# Fitting a minibinder to a carrier domain

The surface covered by this binder combined a partly hydrophobic helix with a neighbouring acidic loop. It belonged to the target, a carrier domain-containing protein from Pseudomonadota, and the binder was a three-helix miniprotein of 66 residues.

Target sequence, possibly one domain of the protein: MQHLEAVRNILGDVLNLGERKHTLTASSVLLGNIPELDSMAVVNVITALEEYFDFSVDDDEISAQTFETLGSLALFVEHKLSH

Starting binder: SPEEEELKIRFTQLLIGYKIALETGGSEEELERIRRELFPVASELSEEVIRVVERKLRRFEEARAQ

Co-folded model of the target and the binder:
Amino acid sequence: MQHLEAVRNILGDVLNLGERKHTLTASSVLLGNIPELDSMAVVNVITALEEYFDFSVDDDEISAQTFETLGSLALFVEHKLSH
Amino acid sequence: SPEEEELKIRFTQLLIGYKIALETGGSEEELERIRRELFPVASELSEEVIRVVERKLRRFEEARAQ
Repeated sequence: MQHLEAVRNILGDVLNLGERKHTLTASSVLLGNIPELDSMAVVNVITALEEYFDFSVDDDEISAQTFETLGSLALFVEHKLSH
Repeated sequence: SPEEEELKIRFTQLLIGYKIALETGGSEEELERIRRELFPVASELSEEVIRVVERKLRRFEEARAQ
């Protein structure tokens, strides 16, 4: 799964997880499991992804499902970069 | 302009955050926090953008209620 490490690092930075970011794997649940990931944090994560990977996200191509796991978020990034 | 493009990017990011907050059962406090940032950005763009925001938020709310 390409970009998993970069997405993990972005989450760690945006959410201030410190060393806890290393516990995240592709199957790790994000929404509902990480208390730091509240509604404004989701906005900040999207901002950071757009800046780091240099793409734009529209409101009709992303949903709560995208943020379900670290893996689902990394797959979304992979899809954006391949199209 | 570069300033206008940056506002449009921020506007879209906030809309996404609002949509996802609704999909995950976000509290009225969380939704209000996003609205407090969303509407000033929309107003800096134009009054037409304010109406777009109101329409999109209404549609998101209606989709959640189903």

The binder's first helix lay across target Val42, Val43 and Ile46 and reached the stretch from Val57 to Phe67. Its second helix met target Asp38, Ser39 and Met40, and its third reached Asp59. All structures and effects on binding here are computed predictions, presumably reasonable but not measured.

Each trial made two replacements in the running best, initially the starting binder, so neither could be judged alone. Replacements always refer to the binder.

## 1. Ile9His + Leu14Trp

In the first helix, Ile9 grazed target Glu50 and Leu14 rested on target Val43. With Ile9His + Leu14Trp, the binder was predicted to bind more loosely, and the pair was dropped. His9 formed a hydrogen bond to Glu50, but Trp14 found no stable contact. The bulky indole may have fitted poorly where leucine had sat.

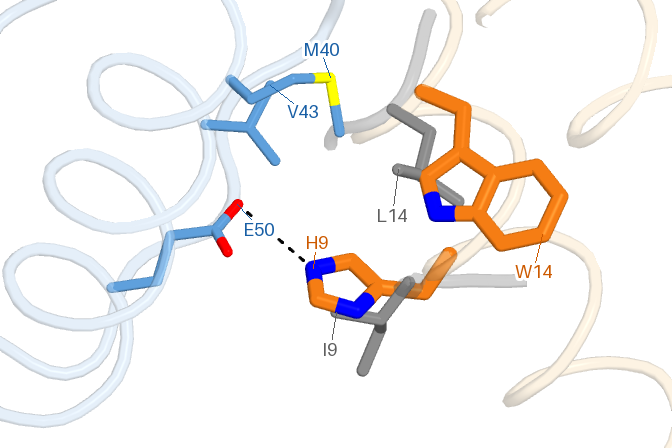
Ile9His + Leu14Trp near target Met40, Val43 and Glu50, with old side chains gray, new ones orange and target residues blue. Throughout, dashed lines are the polar contacts of just the one model drawn; some don't hold up in repeat predictions, and the text doesn't count them.

## 2. Thr24Ala + Ile34Val

Thr24 in the first helix brushed target Leu31 and Ala64, while Ile34 in the second lay against target Ser39. Thr24Ala + Ile34Val was predicted to benefit binding and became the running best. Both smaller residues kept those contacts, and Ser39 gained packing from binder Ala21 and a hydrogen bond from the backbone of binder Glu30. Less bulk may have let the helices settle around the serine.

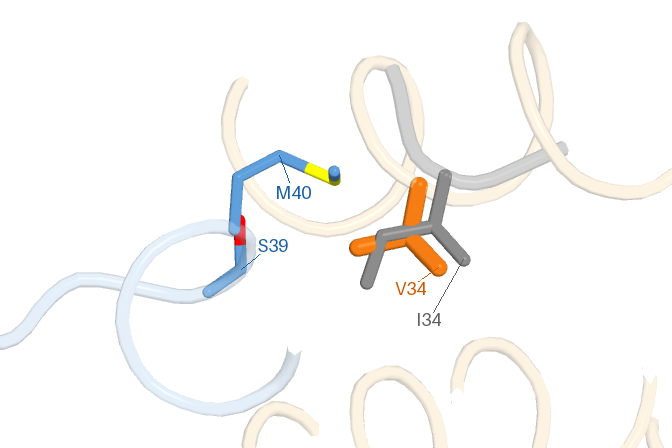
Ile34Val beside target Ser39 and Met40.

## 3. Ile9Thr + Glu23Gln

Ile9 lay just within reach of target Glu50; Glu23 touched target Ser63 and hydrogen-bonded to the Ala64 backbone. What Ile9Thr + Glu23Gln did to predicted binding was leave it about as it was, so neither was kept. Thr9 remained peripheral, and Gln23 added packing on Ala64 while preserving the hydrogen bond, which an amide can make without a charge.

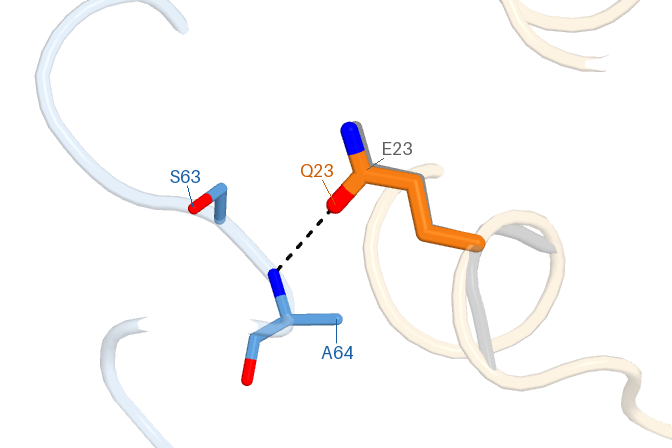
Glu23Gln beside target Ser63 and Ala64.

## 4. Leu14Gln + Glu30Ile

Leu14 now covered target Met40 and Val43, and Glu30 in the second helix hydrogen-bonded to target Ser39. Carrying Leu14Gln + Glu30Ile, the binder was severely impaired in predicted binding and was discarded. It could not be placed reliably on the target. A polar amide against hydrophobic residues, or the loss of a hydrogen-bonding side chain near Ser39, could have been responsible.

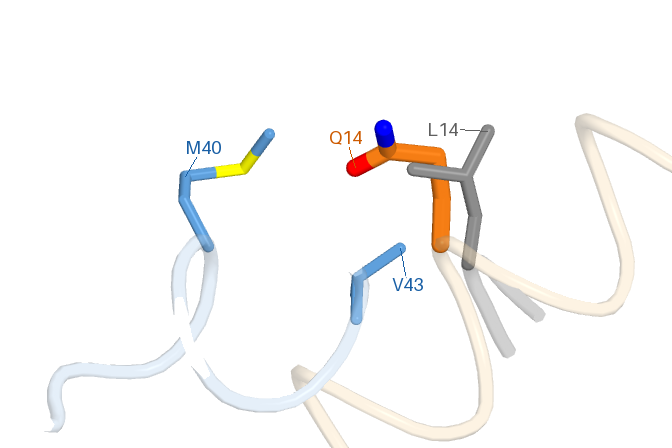
Leu14Gln with target Met40 and Val43.

## 5. Ala21Lys + Glu30Asn

Ala21 and Glu30 met target Ser39 from different helices. The computed consequence of Ala21Lys + Glu30Asn for complex formation was a large loss, and the running best stood. No trustworthy bound arrangement emerged. Lysine may have crowded the serine, or the shorter asparagine may have failed to reach it.

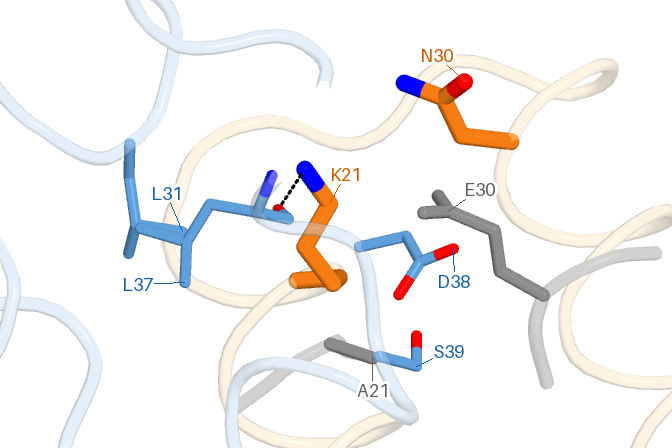
Ala21Lys + Glu30Asn with target Leu31, Leu37, Asp38 and Ser39.

## 6. Arg10Ala + Glu23Lys

Arg10 in the first helix skimmed target Met40, Val43 and Thr47, while Glu23 engaged target Ser63 and the Ala64 backbone. With Arg10Ala + Glu23Lys, the binder was expected to bind far more loosely and was set aside. Its position was too uncertain to assign contacts. Lysine's charged side chain cannot accept a hydrogen bond from a backbone NH, a plausible cost, although losing the arginine may also have mattered.

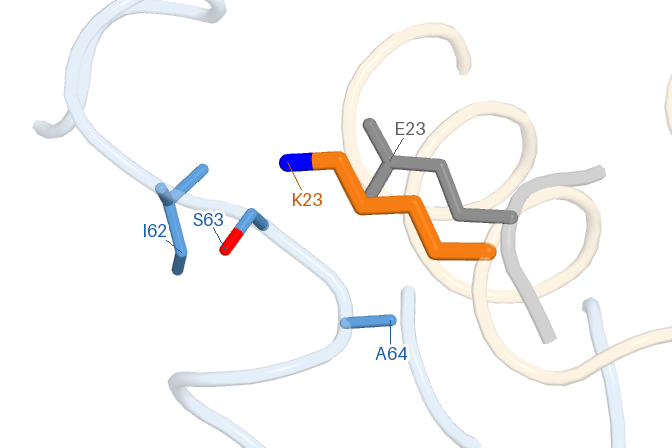
Glu23Lys laid onto the earlier design's pose, with target Ile62, Ser63 and Ala64.

## 7. Ile16Val + Glu37Arg

Ile16, midway along the first helix, nestled among target Ile46, Val57, Asp58, Asp59 and Ile62; Glu37 in the second touched target Met40. Ile16Val + Glu37Arg was predicted to be detrimental and was not kept. Val16 no longer reached Val57. Arg37 still touched Met40, but binder Arg33 lost its salt bridge to target Asp38. Valine may have underfilled its site, and the new positive charge may have displaced Arg33, one turn away.

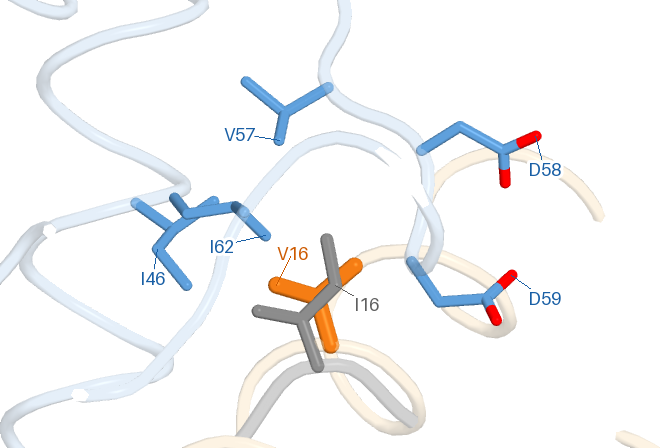
Ile16Val among target Ile46, Val57, Asp58, Asp59 and Ile62.

## 8. Ile20Val + Ala21Gly

Ile20 sat against target Val42, Ser63, Ala64 and Phe67, and its first-helix neighbour Ala21 against target Ser39. What Ile20Val + Ala21Gly did to modelled binding was strengthen it, and both were carried forward. Val20 kept the same partners, while Gly21 hardly reached Ser39. Binder Ala24 now packed against target Leu31, and binder Glu30 traded its backbone's hydrogen bond to Ser39 for one from its side chain. The pair perhaps allowed a closer fit around the serine.

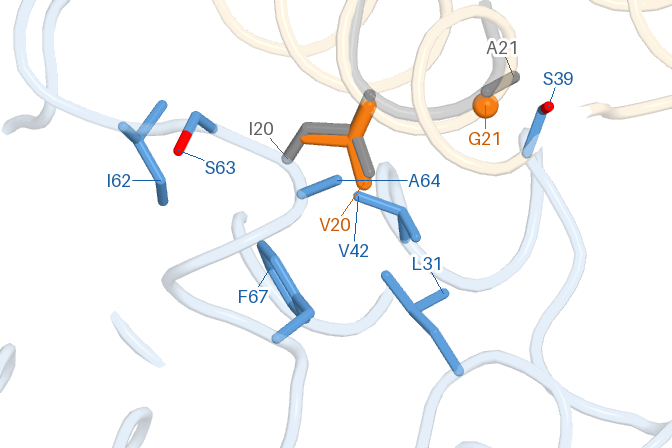
Ile20Val + Ala21Gly with target Leu31, Ser39, Val42, Ser63, Ala64 and Phe67.

## 9. Glu23Gln + Phe39Ala

Glu23 held the backbone of target Ala64, whereas Phe39 in the binder's second helix had no lasting target contact. Carrying Glu23Gln + Phe39Ala, the binder was impaired in predicted binding, and the pair was dropped. Gln23 kept the hydrogen bond, though binder Ile16 lost touch with target Asp58. Since Glu23Gln was tolerated in trial 3, one possibility is that Phe39 supported the binder's own fold.

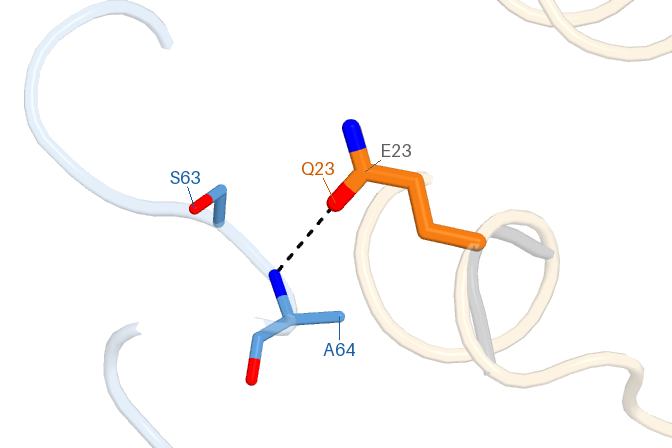
Glu23Gln next to target Ser63 and Ala64.

## 10. Gln13Tyr + Lys56His

Gln13 in the first helix hydrogen-bonded to target Thr47 and Glu50, and Lys56 in the third formed a salt bridge with target Asp59. For complex formation, Gln13Tyr + Lys56His meant a large predicted loss, and neither was retained. Tyr13 packed against the target helix and bonded to Glu50, but no longer to Thr47. His56, shorter and mostly uncharged, scarcely reached Asp59. Extra packing apparently could not repay the lost polar interactions.

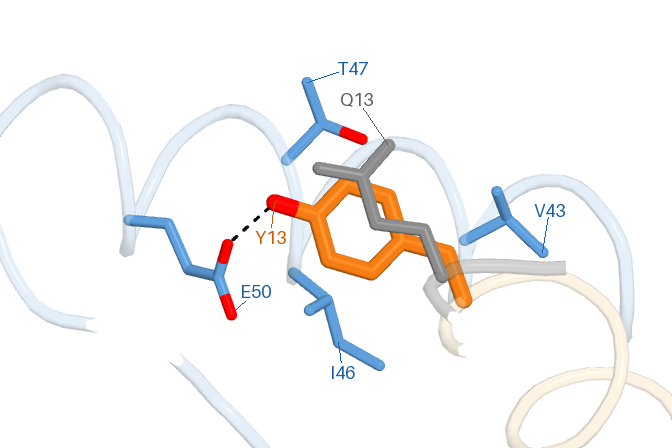
Gln13Tyr with target Val43, Ile46, Thr47 and Glu50.

## 11. Leu14Tyr + Val20Asn

Leu14 lay on target Met40 and Val43, and Val20 on target Val42, Ser63, Ala64 and Phe67. With Leu14Tyr + Val20Asn, the binder was predicted to hold the target far more loosely and was rejected. No dependable complex was obtained. Both replacements brought polar groups to largely hydrophobic sites, where shedding water would probably have earned little in return.

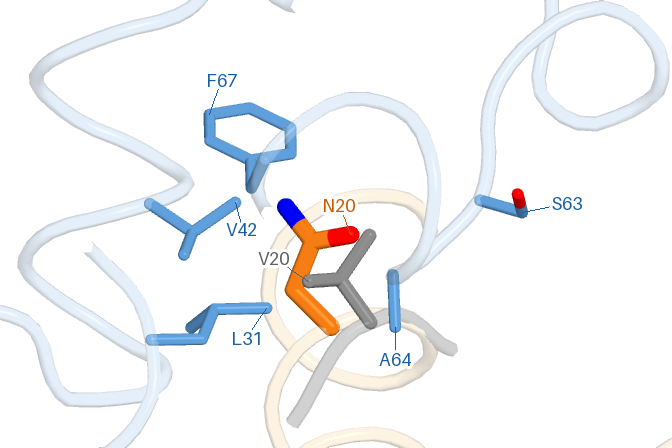
Val20Asn laid onto the earlier design's pose, with target Leu31, Val42, Ser63, Ala64 and Phe67.

## 12. Ile9Ala + Gln13Met

Ile9 made only glancing contact with target Glu50, while Gln13 bonded to both Glu50 and Thr47. Ile9Ala + Gln13Met was computed to be strongly detrimental, leaving the running best in place. Ala9 had no stable contact, and Met13 packed against target Ile46, Glu50 and Val57 without either hydrogen bond. Together with trial 10, this suggested that glutamine's ability to both donate and accept hydrogen bonds suited the site.

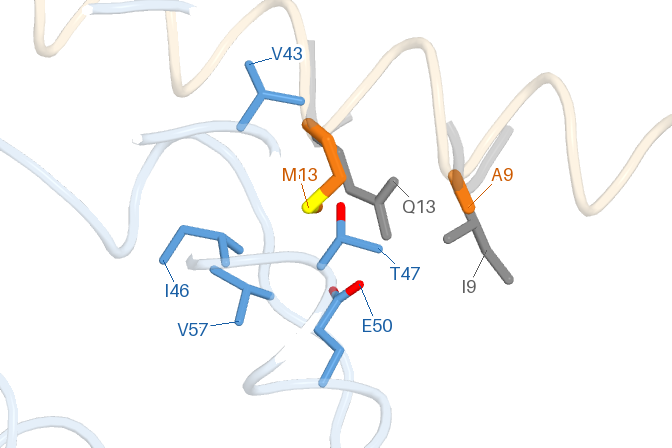
Ile9Ala + Gln13Met with target Val43, Ile46, Thr47, Glu50 and Val57.

## 13. Arg10Phe + Ile16Phe

Arg10 lightly touched target Met40, Val43 and Thr47, and Ile16 filled the space between target Ile46 and the acidic loop. What Arg10Phe + Ile16Phe did to predicted binding was weaken it greatly, so it was abandoned. The binder's placement was unresolved. A rigid ring may have been too large at position 16, though position 10 could have contributed.

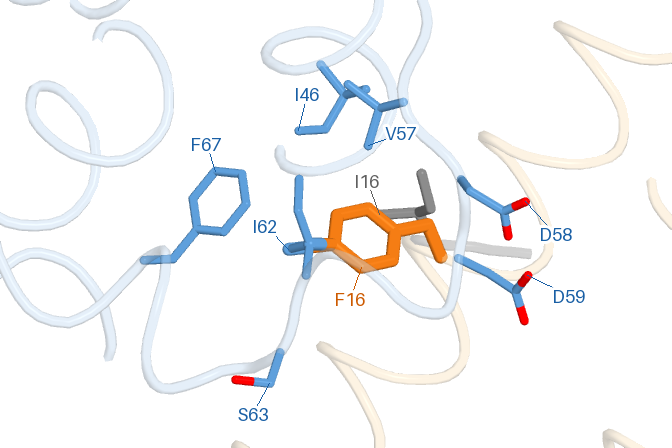
Ile16Phe among target Ile46, Val57, Asp58, Asp59, Ile62, Ser63 and Phe67.

## 14. Phe11Ala + Val49Ser

Neither Phe11 in the first helix nor Val49 in the third touched the target consistently. Carrying Phe11Ala + Val49Ser, the binder was improved in predicted binding and became the running best. The new residues also stayed off the interface, and binder Leu15 eased away from target Asp59. The contacts did not explain the gain.

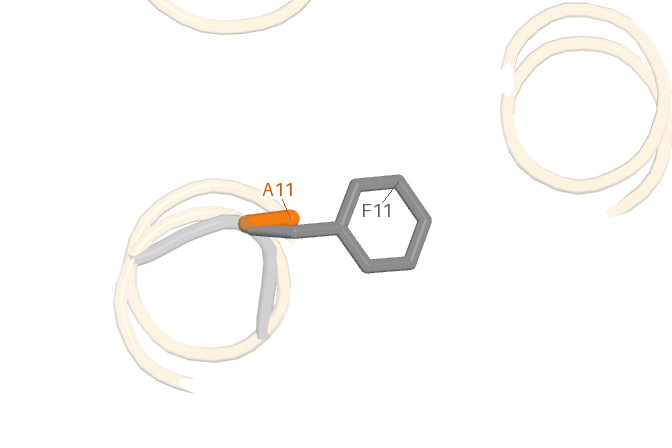
Phe11Ala, with no target residue close enough to be drawn.

## 15. Leu14Phe + Leu31Arg

Leu14 rested on target Met40 and Val43, while the binder's Leu31, in the second helix, grazed target Ser39. Leu14Phe + Leu31Arg made no clear difference to predicted complex formation and was not adopted. Both new residues kept those contacts, and binder Arg10 gained a hydrogen bond to target Thr47. Position 14 thus seemed to have room for a plain hydrophobic ring, whereas the pairs containing larger tryptophan or more polar tyrosine had fared worse.

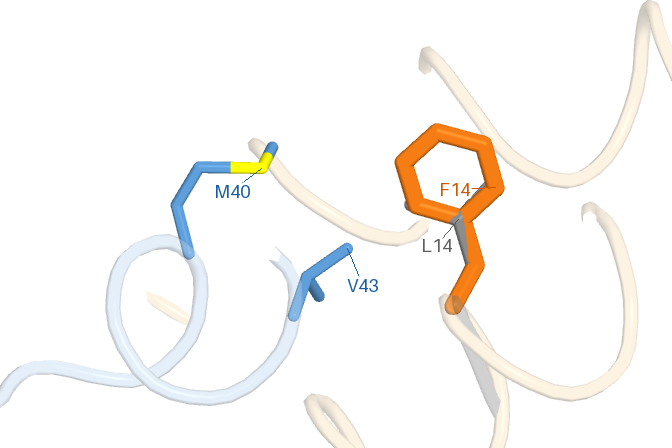
Leu14Phe beside target Met40 and Val43.

## 16. Glu23Gln + Ser49Thr

Glu23 bonded to the backbone of target Ala64, and Ser49 had no regular target partner. With Glu23Gln + Ser49Thr, the binder was expected to bind much like the running best, which stayed. Gln23 again kept the bond and packed against Ala64, while Thr49 remained off the interface. The charge at position 23 again looked dispensable.

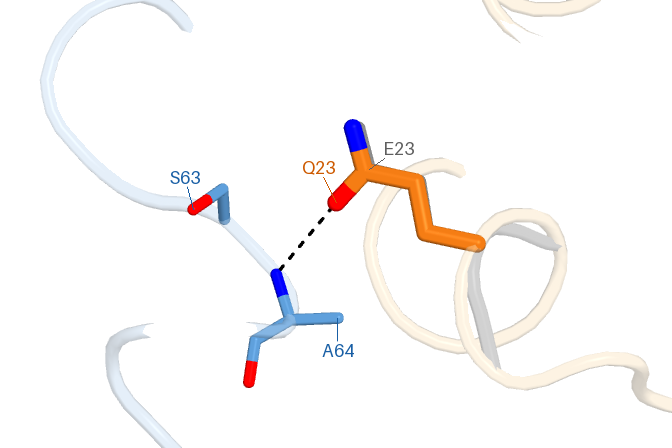
Glu23Gln with target Ser63 and Ala64.

## 17. Ile9Gly + Glu37Tyr

Ile9 brushed target Glu50, and Glu37 leaned on target Met40. Ile9Gly + Glu37Tyr was predicted to be roughly neutral for binding and was not carried forward. Gly9 made no lasting contact, while Tyr37 stayed on Met40, joined by binder Arg33. Position 9 probably contributed little, and the flexible methionine seemed able to accommodate different neighbours.

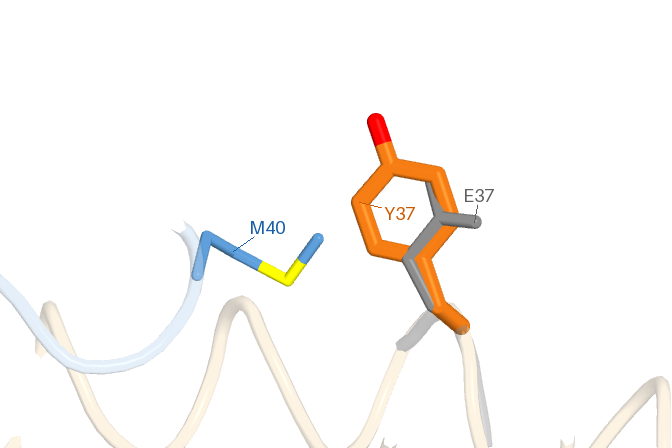
Glu37Tyr beside target Met40.

## 18. Leu15Val + Val20Leu

Leu15 in the first helix only just met target Asp59, and Val20 contacted target Val42, Ser63, Ala64 and Phe67. What Leu15Val + Val20Leu did to modelled binding was leave it essentially unchanged, so neither was kept. Val15 packed against Asp59, and Leu20 exchanged target Ala64 for Ile62. Hydrophobic character seemed to matter more than exact size at position 20.

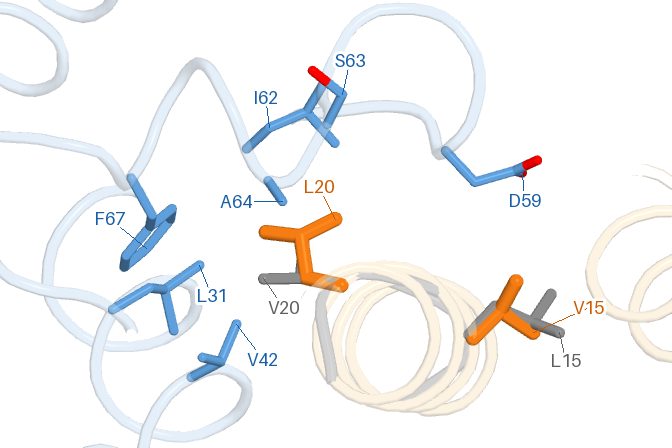
Leu15Val + Val20Leu with target Val42, Asp59, Ile62, Ser63, Ala64 and Phe67.

## The overall best design

The best design came from trial 14 and was predicted to bind far better than the start. It carried Thr24Ala + Ile34Val, Ile20Val + Ala21Gly and Phe11Ala + Val49Ser, each of which made its residues smaller.

Final binder: SPEEEELKIRATQLLIGYKVGLEAGGSEEELERVRRELFPVASELSEESIRVVERKLRRFEEARAQ

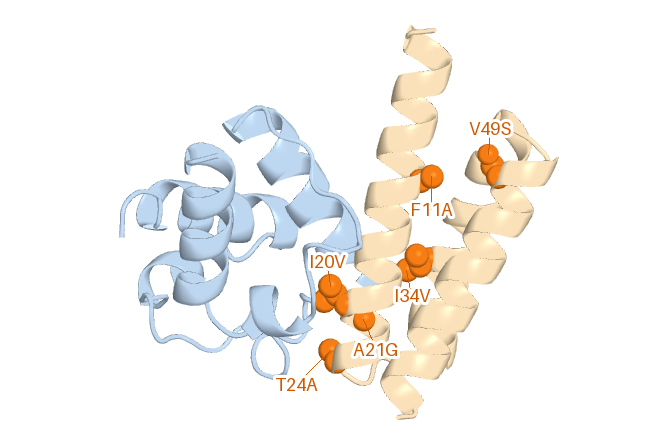
The final complex, with the target pale blue, the binder pale orange and side chains that differ from the start as orange spheres.

## What this target wants from a binder

The predictions favored a first helix with hydrophobic side chains matched to their sites: leucine or phenylalanine at 14 over target Met40 and Val43, isoleucine at 16 between target Ile46 and the loop, and a branched aliphatic residue at 20 against target Val42 and Phe67. Small residues at binder positions 21, 24 and 34 were favored near target Ser39 and Leu31.

Around that core, the favored designs kept specific polar interactions. Binder Gln13 bridged target Thr47 and Glu50, binder Lys19 bonded to the backbone of target Asp59 and Ile62, and glutamate or glutamine at 23 bonded to that of target Ala64. Binder Glu30 held target Ser39, while binder Arg33 and Lys56 formed salt bridges with target Asp38 and Asp59, respectively.

With the caution that every replacement had a partner, the predictions argued against polar groups at binder positions 14 and 20, tryptophan at 14, shrinking or enlarging Ile16, lysine at 21 or 23, and giving up the hydrogen bonds of Gln13 or Glu30.